# Antibody side chains at the surface of an SDR family oxidoreductase

The target was an SDR family oxidoreductase from Brachybacterium.

Target sequence: MRSGGVLVNVSSGAATTGAPGEYVHYAAAKAGVDALTKGLAIEVAPRGIRVIGVAPGTVDTQVHADAGEPGRPERIARMHPMGRVGRPEEIASVIAFALSADAGYVAGTTIRAAGGV

Starting antibody Fv, numbered sequentially along each chain: VH: EVQLVESGGGLVQPGGSLRLSCVASGLTSGLLVMSWVRQAPGKGLEWVSAIDDIVGSTYYSDSVKGRFTISRDSSMNTLYLQMDSLRVEDTAVYFCARLPQFALGPGILLFYSEFYWGQGTLVTVSS VL: QSVVTQPPSVSAAPGQKVTISCSGGSFINVLSFVSWYQQLPGTAPKLLIYDNSKRPSGIPDRFSGSKSGTSATLDITGLQTGDEADYYCGTVDIFSSSFVFGGGTKLTVL

This is the structural model for those sequences.
């Protein structure tokens, strides 16, 4: 029986926006995570491991306080296509999908959970 | 049928050394990420160490860092735990296990669909 | 020091339901994934629940897991005398690349 495993690489919407005027080297690092997701997925597929990225956008959590800008979610919400920031539960649901059998052919790509950004 | 069999436990004096082995049979994708978990007499479970063959890293709890060394021989599907500078509080049954998830690094999470525990080997550290 | 908390003991009669909680501030949150383990006397632990609510093959559906906010629970319905064991929750600490178990709960079936 093959060992079934899923590697979830947490990226960020910054990987595609570049985070201009905010966190450009964070954006560069997360773009690197997206590249790692693709390359590693190919390397480990023969071992029965899927590699999937999840790129959250702005989420209403302690994460933004940890990044030193606790007011950032409100500012981003006004500029966000859906008129709000994401909820942590919405990101957890995307990860749960990535782990599920329904995602069995999803590998080497990054799911963007950023409300249209 | 996957089996994990630990060996190498025994009685050792404080300051001594012991090497544990865990032989895994029936694995089709190799070891991947494997852990040592210990349980002191009458106490709960404590994760000790892990090793991965995906990014090639080793991981240790603070209680054993600098004293224990985890290693593997992937050609033999064998996991090792070298325990040096042993203390009385290291007395426990030591299990090898494949736990349902592990973090290989910041934002790099592995989730398994196959899980296993060995039956354990007893290490007693006593003067 | 463990920051993942479980009640030290629970008890109920055969056929009844018990709920065992697992909470732990920074380790058990909305984004965490929790697993549950049964340890019968004198045996190795056995996985009951992974990824918050999934059952491995061979685990009956009277064992169920759920997670809400900063708390995870294991529910056991239709209690049997063979369910008397120690139960542990566990989760990964992504910041230290380590695994953390709860302190354990002894279930007594009266």
């Amino acid at each position: 029986m093959r060992s079934g495993g899923v590697l979830v690489n947490v990226s960020s919407g910054a990987a595609t926006t570049g985070a201009p005027g905010e966190y450009v080297h964070y954006a560069a690092a997360k773009a690197g995570v997206d590249a790692l997701t693709k390359g590693l997925a190919i390397e480990v597929a023969p071992r029965g491991i899927r590699v999937i990225g999840v790129a959250p956008g702005t989420v209403d959590t302690q994460v933004h306080a940890d990044a030193g800008e606790p007011g950032r979610p409100e500012r981003i919400a006004r500029m966000h296509p859906m008129g709000r920031v994401g909820r942590p539960e919405e990101i957890a649901s995307v990860i749960a999908f990535a782990l599920s059998a329904d995602a069995g052919y999803v590998a080497g790509t990054t799911i963007r959970a950023a409300g249209g950004v | 049928e996957v089996q994990l069999v630990e060996s190498g436990g025994g009685l050792v004096q404080p300051g001594g050394s012991l090497r544990l082995s865990c032989v895994a049979s029936g694995l089709t994708s190799g070891l991947l990420v494997m852990s040592w978990v210990r349980q002191a007499p009458g106490k709960g479970l404590e994760w000790v160490s892990a090793i991965d063959d995906i990014v090639g890293s080793t991981y240790y709890s603070d209680s054993v860092k600098g004293r224990f060394t985890i290693s593997r021989d992937s050609s033999m599907n064998t996991l090792y735990l070298q325990m040096d500078s042993l203390r009385v509080e290291d007395t426990a049954v030591y299990f090898c296990a494949r736990l349902p998830q592990f973090a290989l690094g910041p934002g790099i999470l592995l989730f398994y669909s196959e899980f296993y525990w060995g039956q354990g080997t007893l290490v007693t550290v006593s003067s | 020091q463990s920051v993942v908390t479980q009640p030290p003991s629970v008890s109920a009669a055969p056929g009844q339901k018990v709920t065992i909680s697992c909470s732990g501030g920074s380790f058990i949150n909305v984004l965490s994934f929790v697993s549950w383990y049964q340890q019968l006397p004198g045996t190795a632990p056995k996985l009951l629940i992974y990824d918050n609510s999934k059952r491995p093959s061979g685990i009956p559906d009277r064992f169920s897991g759920s997670k809400s906010g900063t708390s995870a629970t294991l529910d056991i319905t239709g209690l049997q005398t063979g369910d008397e064991a120690d139960y542990y929750c566990g989760t990964v600490d992504i910041f230290s690349s380590s695994f953390v178990f709860g302190g354990g709960t002894k279930l007594t079936v009266l």

All structures and outcomes described here were computed, and none was measured by experiment.

## CDR-H3 along the target strand

Round 1 made the replacements VH D53Q in CDR-H2 and VH F111V in CDR-H3. The binder bearing them was predicted to underperform the starting design, which remained the parent sequence. VH D53 had formed a salt bridge with target R47, while VH F111 had hydrogen-bonded to target V6, backbone to backbone, and rested against target V8 and L99. The variant could not be placed reliably on the target. Glutamine lacks the charge and valine the ring's reach, so either could have been responsible.

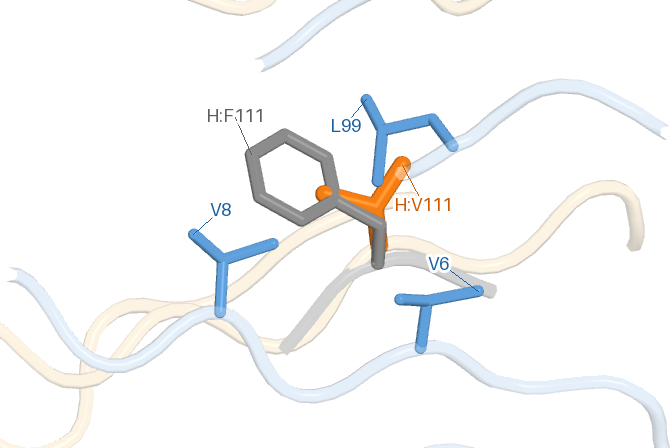
VH F111V near target V6, V8 and L99, overlaid on the parent's pose, with the old side chain gray, the new one orange and target residues blue. These views use one predicted model apiece and draw its polar contacts as dashes; the text goes by what most predictions agree on, which may be fewer bonds.

Round 2 tried VH L109W in CDR-H3 with VL D51W in CDR-L2, and modelled binding rose. VH W109 kept the leucine's main-chain hydrogen bond with target V8 and added packing against target V10. VL W51 settled against target L99, which the aspartate had only grazed. Both indole rings plausibly helped by covering nonpolar surface, although their shares could not be separated. Both entered the parent sequence.

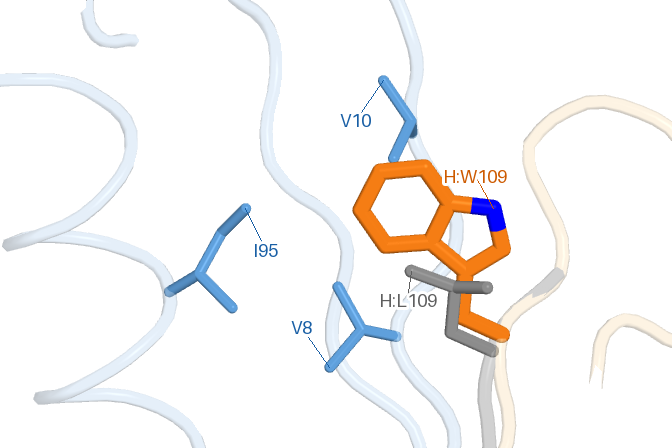
VH L109W beside target V8, V10 and I95.

In round 3, predicted binding improved under VH G30D, VH G107V and VL S53N. In CDR-H1, VH D30 lay against target R47 and formed a salt bridge where glycine had made no lasting contact. In CDR-H3, VH V107 retained the backbone bond to target V10 and added packing with target N9 and V33. VH I54 also gained contact with target L7, whereas VL position 53 in CDR-L2 stayed disengaged. Charge pairing and fuller packing were the likelier explanations, and all three replacements were carried forward.

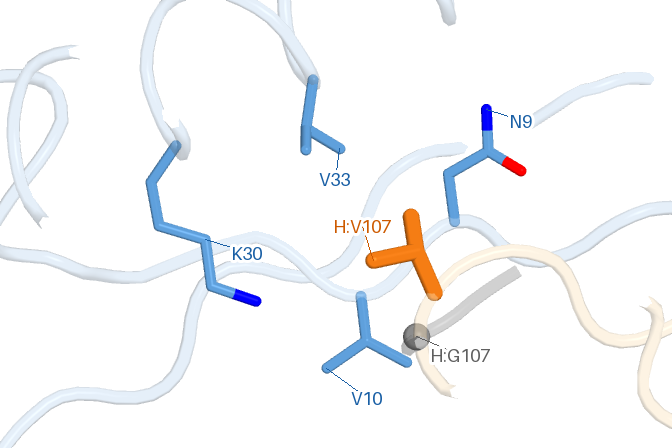
VH G107V among target N9, V10, K30 and V33.

## The target helices and the neighbouring strand

Round 4 paired VH S113T in CDR-H3 with VL L31F in CDR-L1. This binder was predicted to perform like the parent sequence, and it was not adopted. Serine and threonine alike only brushed target S3. VL F31 kept the leucine's contacts with target I91 and A92 and extended to target P88, so wider contact with this helix brought the pair no evident benefit.

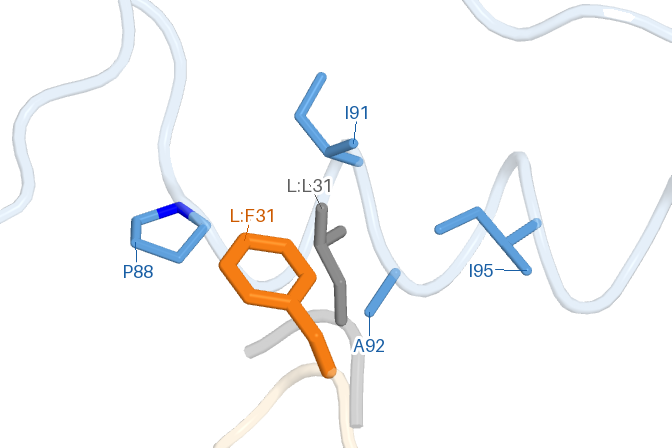
VL L31F facing target P88, I91, A92 and I95.

Round 5 tested VH L110D with VL L31S; binding dropped steeply, according to the model, and both were discarded. The VH leucine had lain against target L7 on the strand, and the VL leucine against target I91 and A92 on the helix. No dependable arrangement of the complex emerged. A charged aspartate and a small polar serine probably made poor partners for these hydrophobic surfaces, since burying polar groups costs them their interactions with water.

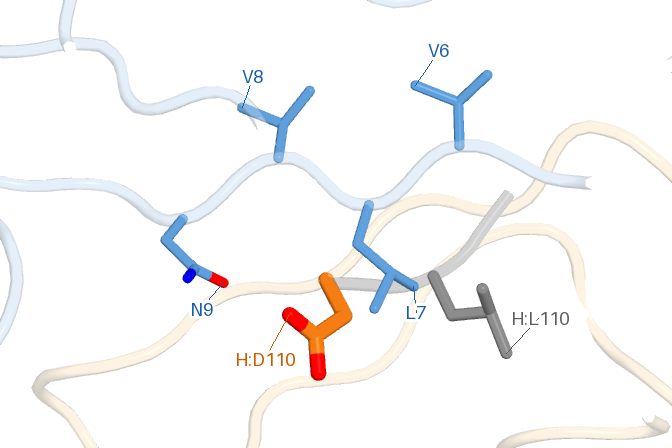
VH L110D alongside target V6, L7, V8 and N9.

Under round 6's VH V107G and VH F111Y, computed binding was impaired, and the parent sequence stood. Glycine preserved the backbone bond with target V10 but gave up the packing with target N9 and V33. Tyrosine reproduced the phenylalanine's contacts with target V6, V8 and L99.

Nearby, VH W109 lost target V10, VL V30 lost target E89, VL L31 traded target I91 for V10, and VH L110 gained target G5. The missing valine offered a simple explanation, but the tyrosine's hydroxyl might also have disturbed the fit.

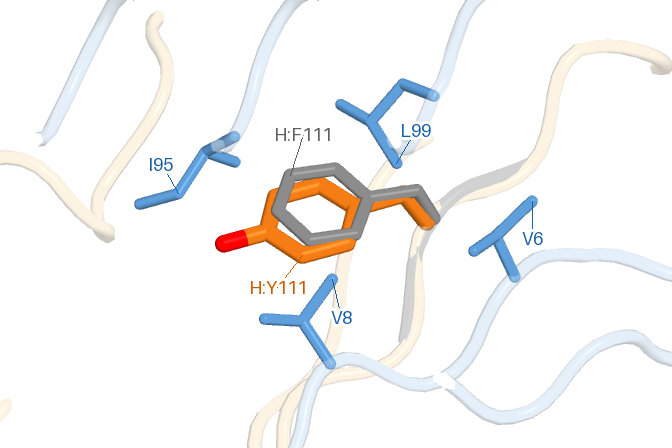
VH F111Y near target V6, V8, I95 and L99.

## Around target R47

Round 7 combined VH D53S and VH I54A in CDR-H2 with VL F33G in CDR-L1. The resulting binder fell far short of the parent sequence in the prediction and was set aside. VH D53 had paired with target R47, VH I54 had covered target L7 and L40, and VL F33 had leaned on target I95 and L99. The variant's position on the target was uncertain. Removing a charge and so much nonpolar bulk presumably weakened the hold of both chains.

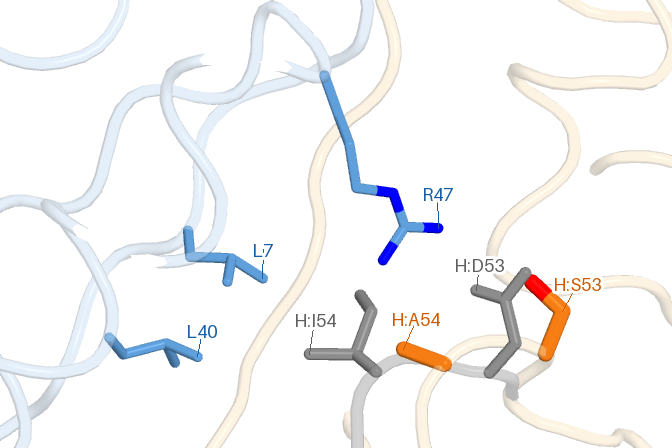
VH I54A and VH D53S, overlaid on the parent's pose, with target L7, L40 and R47.

Round 8 tried two reversions, VH D30G and VH W109L. Modelled binding dropped, so neither was kept. Glycine lost the salt bridge and scarcely reached target R47. Leucine still lay against target V10, but its backbone bond moved from target V8 to V10 as the binder shifted.

VH V107 lost its bond to target V10 and its contact with target V33, and VH I54 left target L7. VH S29 gained contacts with target G4, R47 and I49, apparently without compensating. The aspartate, the tryptophan or both may therefore have helped hold the binder in register.

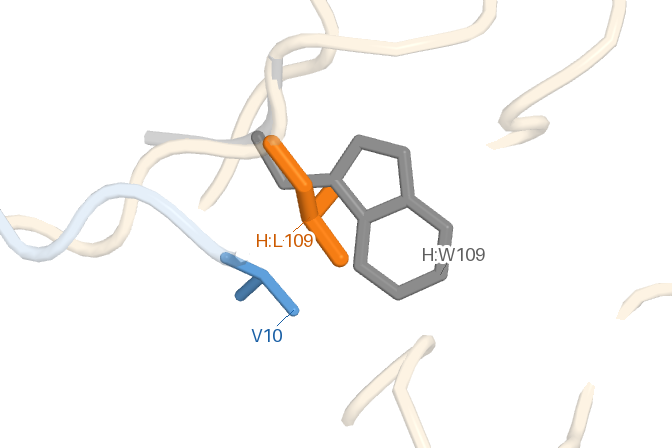
VH W109L beside target V10, with the parent binder overlaid on the new pose.

In round 9, predicted binding was impaired under VH D30Q and VL V30N, leaving the parent sequence unchanged. Glutamine touched target G4 and hydrogen-bonded to the backbone of target R47, but made no salt bridge. In CDR-L1, asparagine kept the valine's contact with target P88 and lost target E89. Meanwhile VL L31 gained target P88, and VH I54 lost target L40. The cost could have come from the missing charge, the altered packing or both.

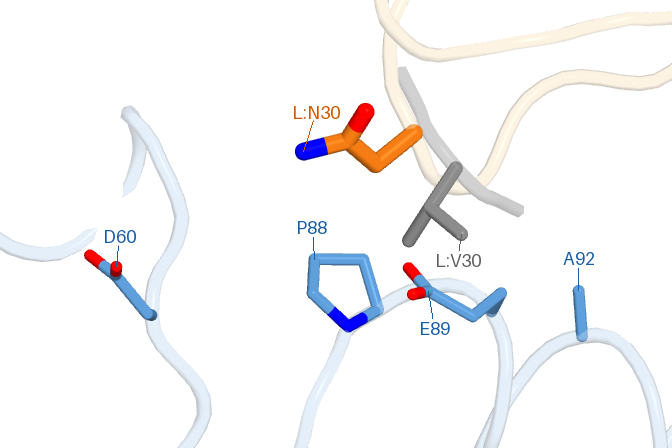
VL V30N near target D60, P88, E89 and A92.

## The patch formed by target V8 and L99

Round 10 introduced VH L110I, VH F111L and VL V30I. The binder bearing them was predicted to underperform the parent sequence by a wide margin and was dropped. VH L110 had contacted target L7, VH F111 had spanned target V8 and L99, and VL V30 had met target P88 and E89. The new complex was too uncertain for its contacts to be read. All three replacements were hydrophobic, which suggested that shape mattered as well as nonpolar character.

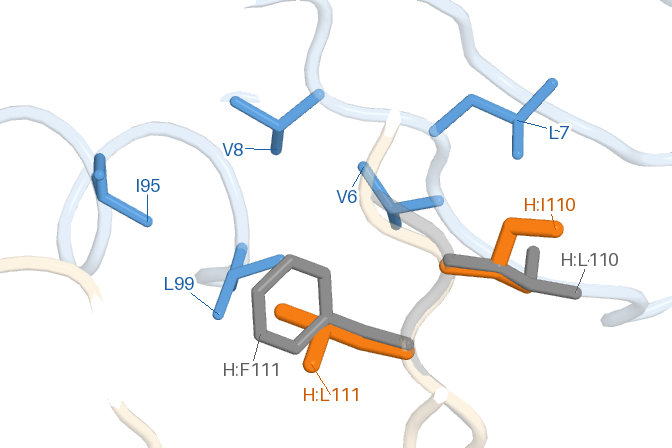
VH F111L and VH L110I, overlaid on the parent's pose, with target V6, L7, V8, I95 and L99.

Round 11 tested VH F111M with VL V30M; computed binding fell sharply, and the parent sequence was retained. No trustworthy placement showed whether the methionines reached target V8 and L99 or target P88 and E89, as their predecessors had. A flexible chain may have been a poor substitute for a flat ring, a compact branched group or both.

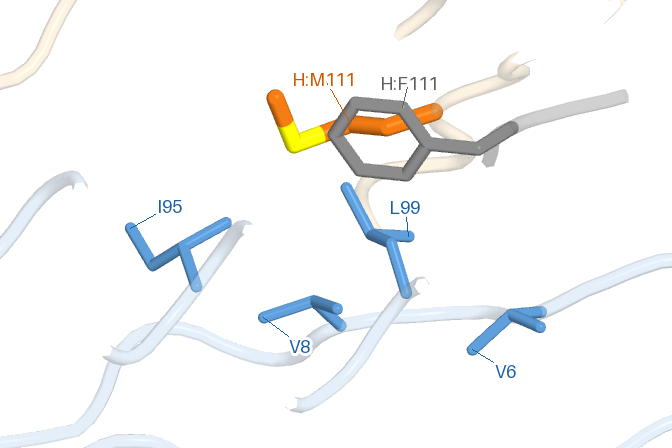
VH F111M beside target V6, V8, I95 and L99.

With VH V107P and VH F111L in round 12, predicted binding was severely impaired, and neither was retained. Both original residues had made backbone bonds to the target strand, at V10 and V6 respectively, alongside their side-chain packing. The variant had no well-defined binding position. Proline lacks an amide hydrogen and restricts the backbone, so it may have disrupted strand pairing, while leucine may have fitted target V8 and L99 less well than the ring.

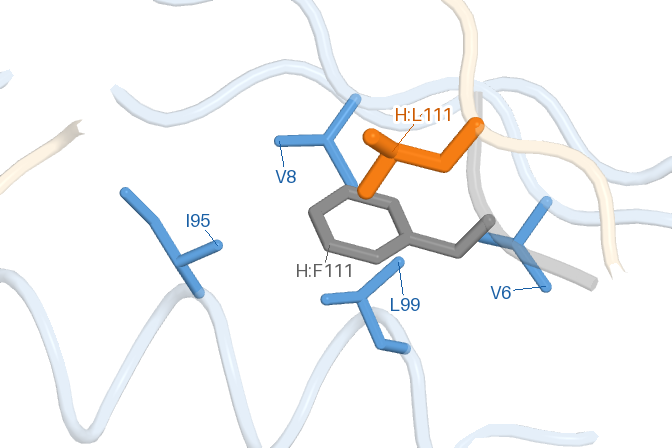
VH F111L beside target V6, V8, I95 and L99.

## The target's N-terminal loop and strand

Round 13 made VH L31F in CDR-H1 and VH F115D in CDR-H3. This binder was predicted to outperform the parent sequence greatly, and it became the new parent. Neither original residue had made a persistent contact. Afterwards VH F31 only skimmed target R2 and R47, and VH D115 remained disengaged, so their own contacts did not explain the gain.

Their neighbours changed more. VH L27 and VH S29 gained backbone hydrogen bonds to target R2 and R47 respectively, VH Y116 came to rest against target R2, and VH D30 switched its salt bridge from target R47 to R2. One or both replacements may have acted indirectly, by settling the loops around these arginines.

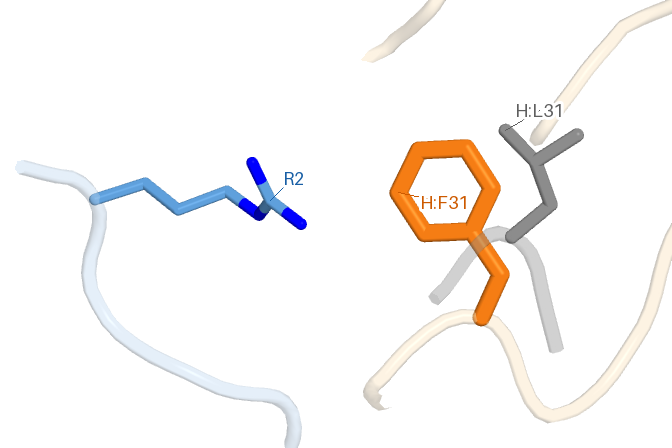
VH L31F near target R2.

Round 14 tried VH F111V with VH Y116E, both in CDR-H3. Binding dropped heavily in the model, and the pair was rejected. Valine kept the backbone bond with target V6 and the contact with target L99 but lost target V8. Glutamate hardly met target R2, despite their opposite charges, whereas tyrosine had packed against it.

VL V30, L31 and F33 also lost target E89, I91 and L99 respectively, although VL W51 gained target I95. Removing the two rings seemed to loosen the interface beyond their own positions.

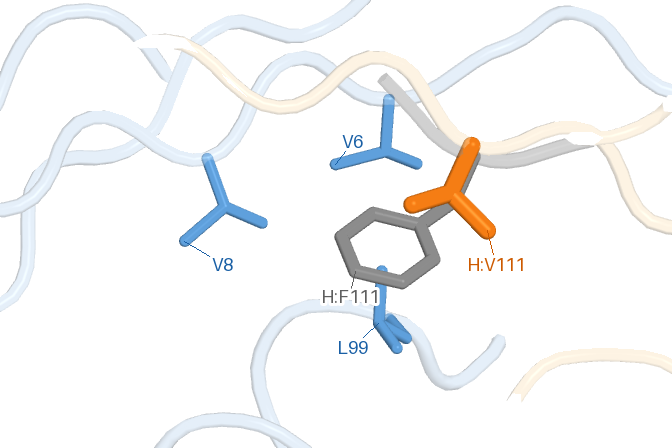
VH F111V with target V6, V8 and L99.

In round 15, computed binding was greatly impaired under VH D30E and VH W109V, and the parent sequence stayed. Glutamate preserved the salt bridge with target R2. Valine preserved the backbone bond with target V8 but lost the tryptophan's packing against target V10.

VH V107 exchanged its packing with target V33 for V10, VH I108 exchanged target L36 for L7, VL V30 lost target E89, and VH L32 gained target R47. Rearrangement around the missing indole was a plausible cause, though the longer acidic side chain could not be excluded.

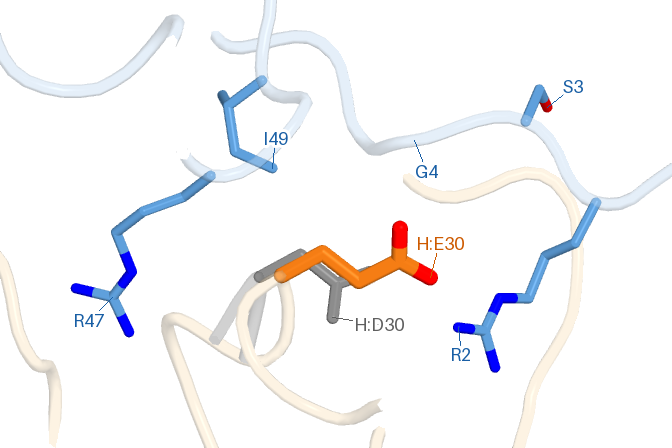
VH D30E among target R2, S3, G4, R47 and I49.

## The whole interface

The best design came from round 13 and was predicted to bind far better than the start, with a confidently modelled interface. It carried VH G30D, L31F, G107V, L109W and F115D, together with VL D51W and S53N.

Final sequence: VH: EVQLVESGGGLVQPGGSLRLSCVASGLTSDFLVMSWVRQAPGKGLEWVSAIDDIVGSTYYSDSVKGRFTISRDSSMNTLYLQMDSLRVEDTAVYFCARLPQFALGPVIWLFYSEDYWGQGTLVTVSS VL: QSVVTQPPSVSAAPGQKVTISCSGGSFINVLSFVSWYQQLPGTAPKLLIYWNNKRPSGIPDRFSGSKSGTSATLDITGLQTGDEADYYCGTVDIFSSSFVFGGGTKLTVL

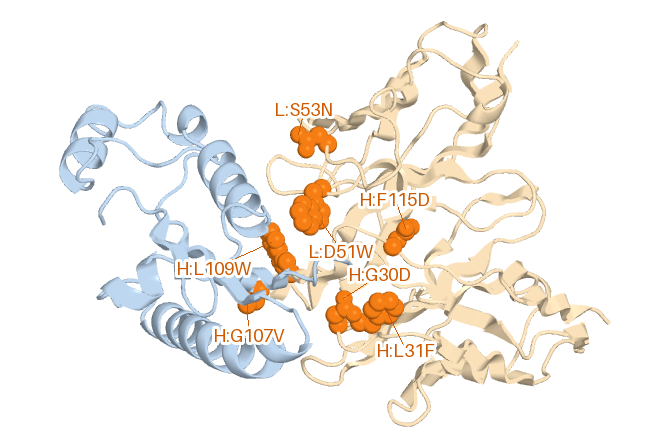
The final complex, with the target pale blue, the binder pale orange and side chains that differ from the start as orange spheres.

The predictions favored a CDR-H3 that paired its backbone with target V6, V8 and V10 and covered the surrounding nonpolar surface, using valine at VH 107, isoleucine at 108, tryptophan at 109, leucine at 110 and phenylalanine at 111. Beside it, they favored hydrophobic side chains: VH I54 against target L7 and L40, and VL V30, L31, F33 and W51 along the helical surface from target P88 to L99. At the target's arginines, the favored design placed VH D53 opposite R47, and VH D30 and the aromatic VH Y116 against R2. The pair VH F31 and D115 appeared to support this region indirectly.

The predictions disfavored variants that shrank the hydrophobic contacts or made them polar, neutralized the aspartates at VH 30 or 53, or put proline in the paired strand. Every variant that replaced VH F111 fared worse, even with a similar side chain. Because replacements always came in groups, these preferences applied most securely to the combinations tested.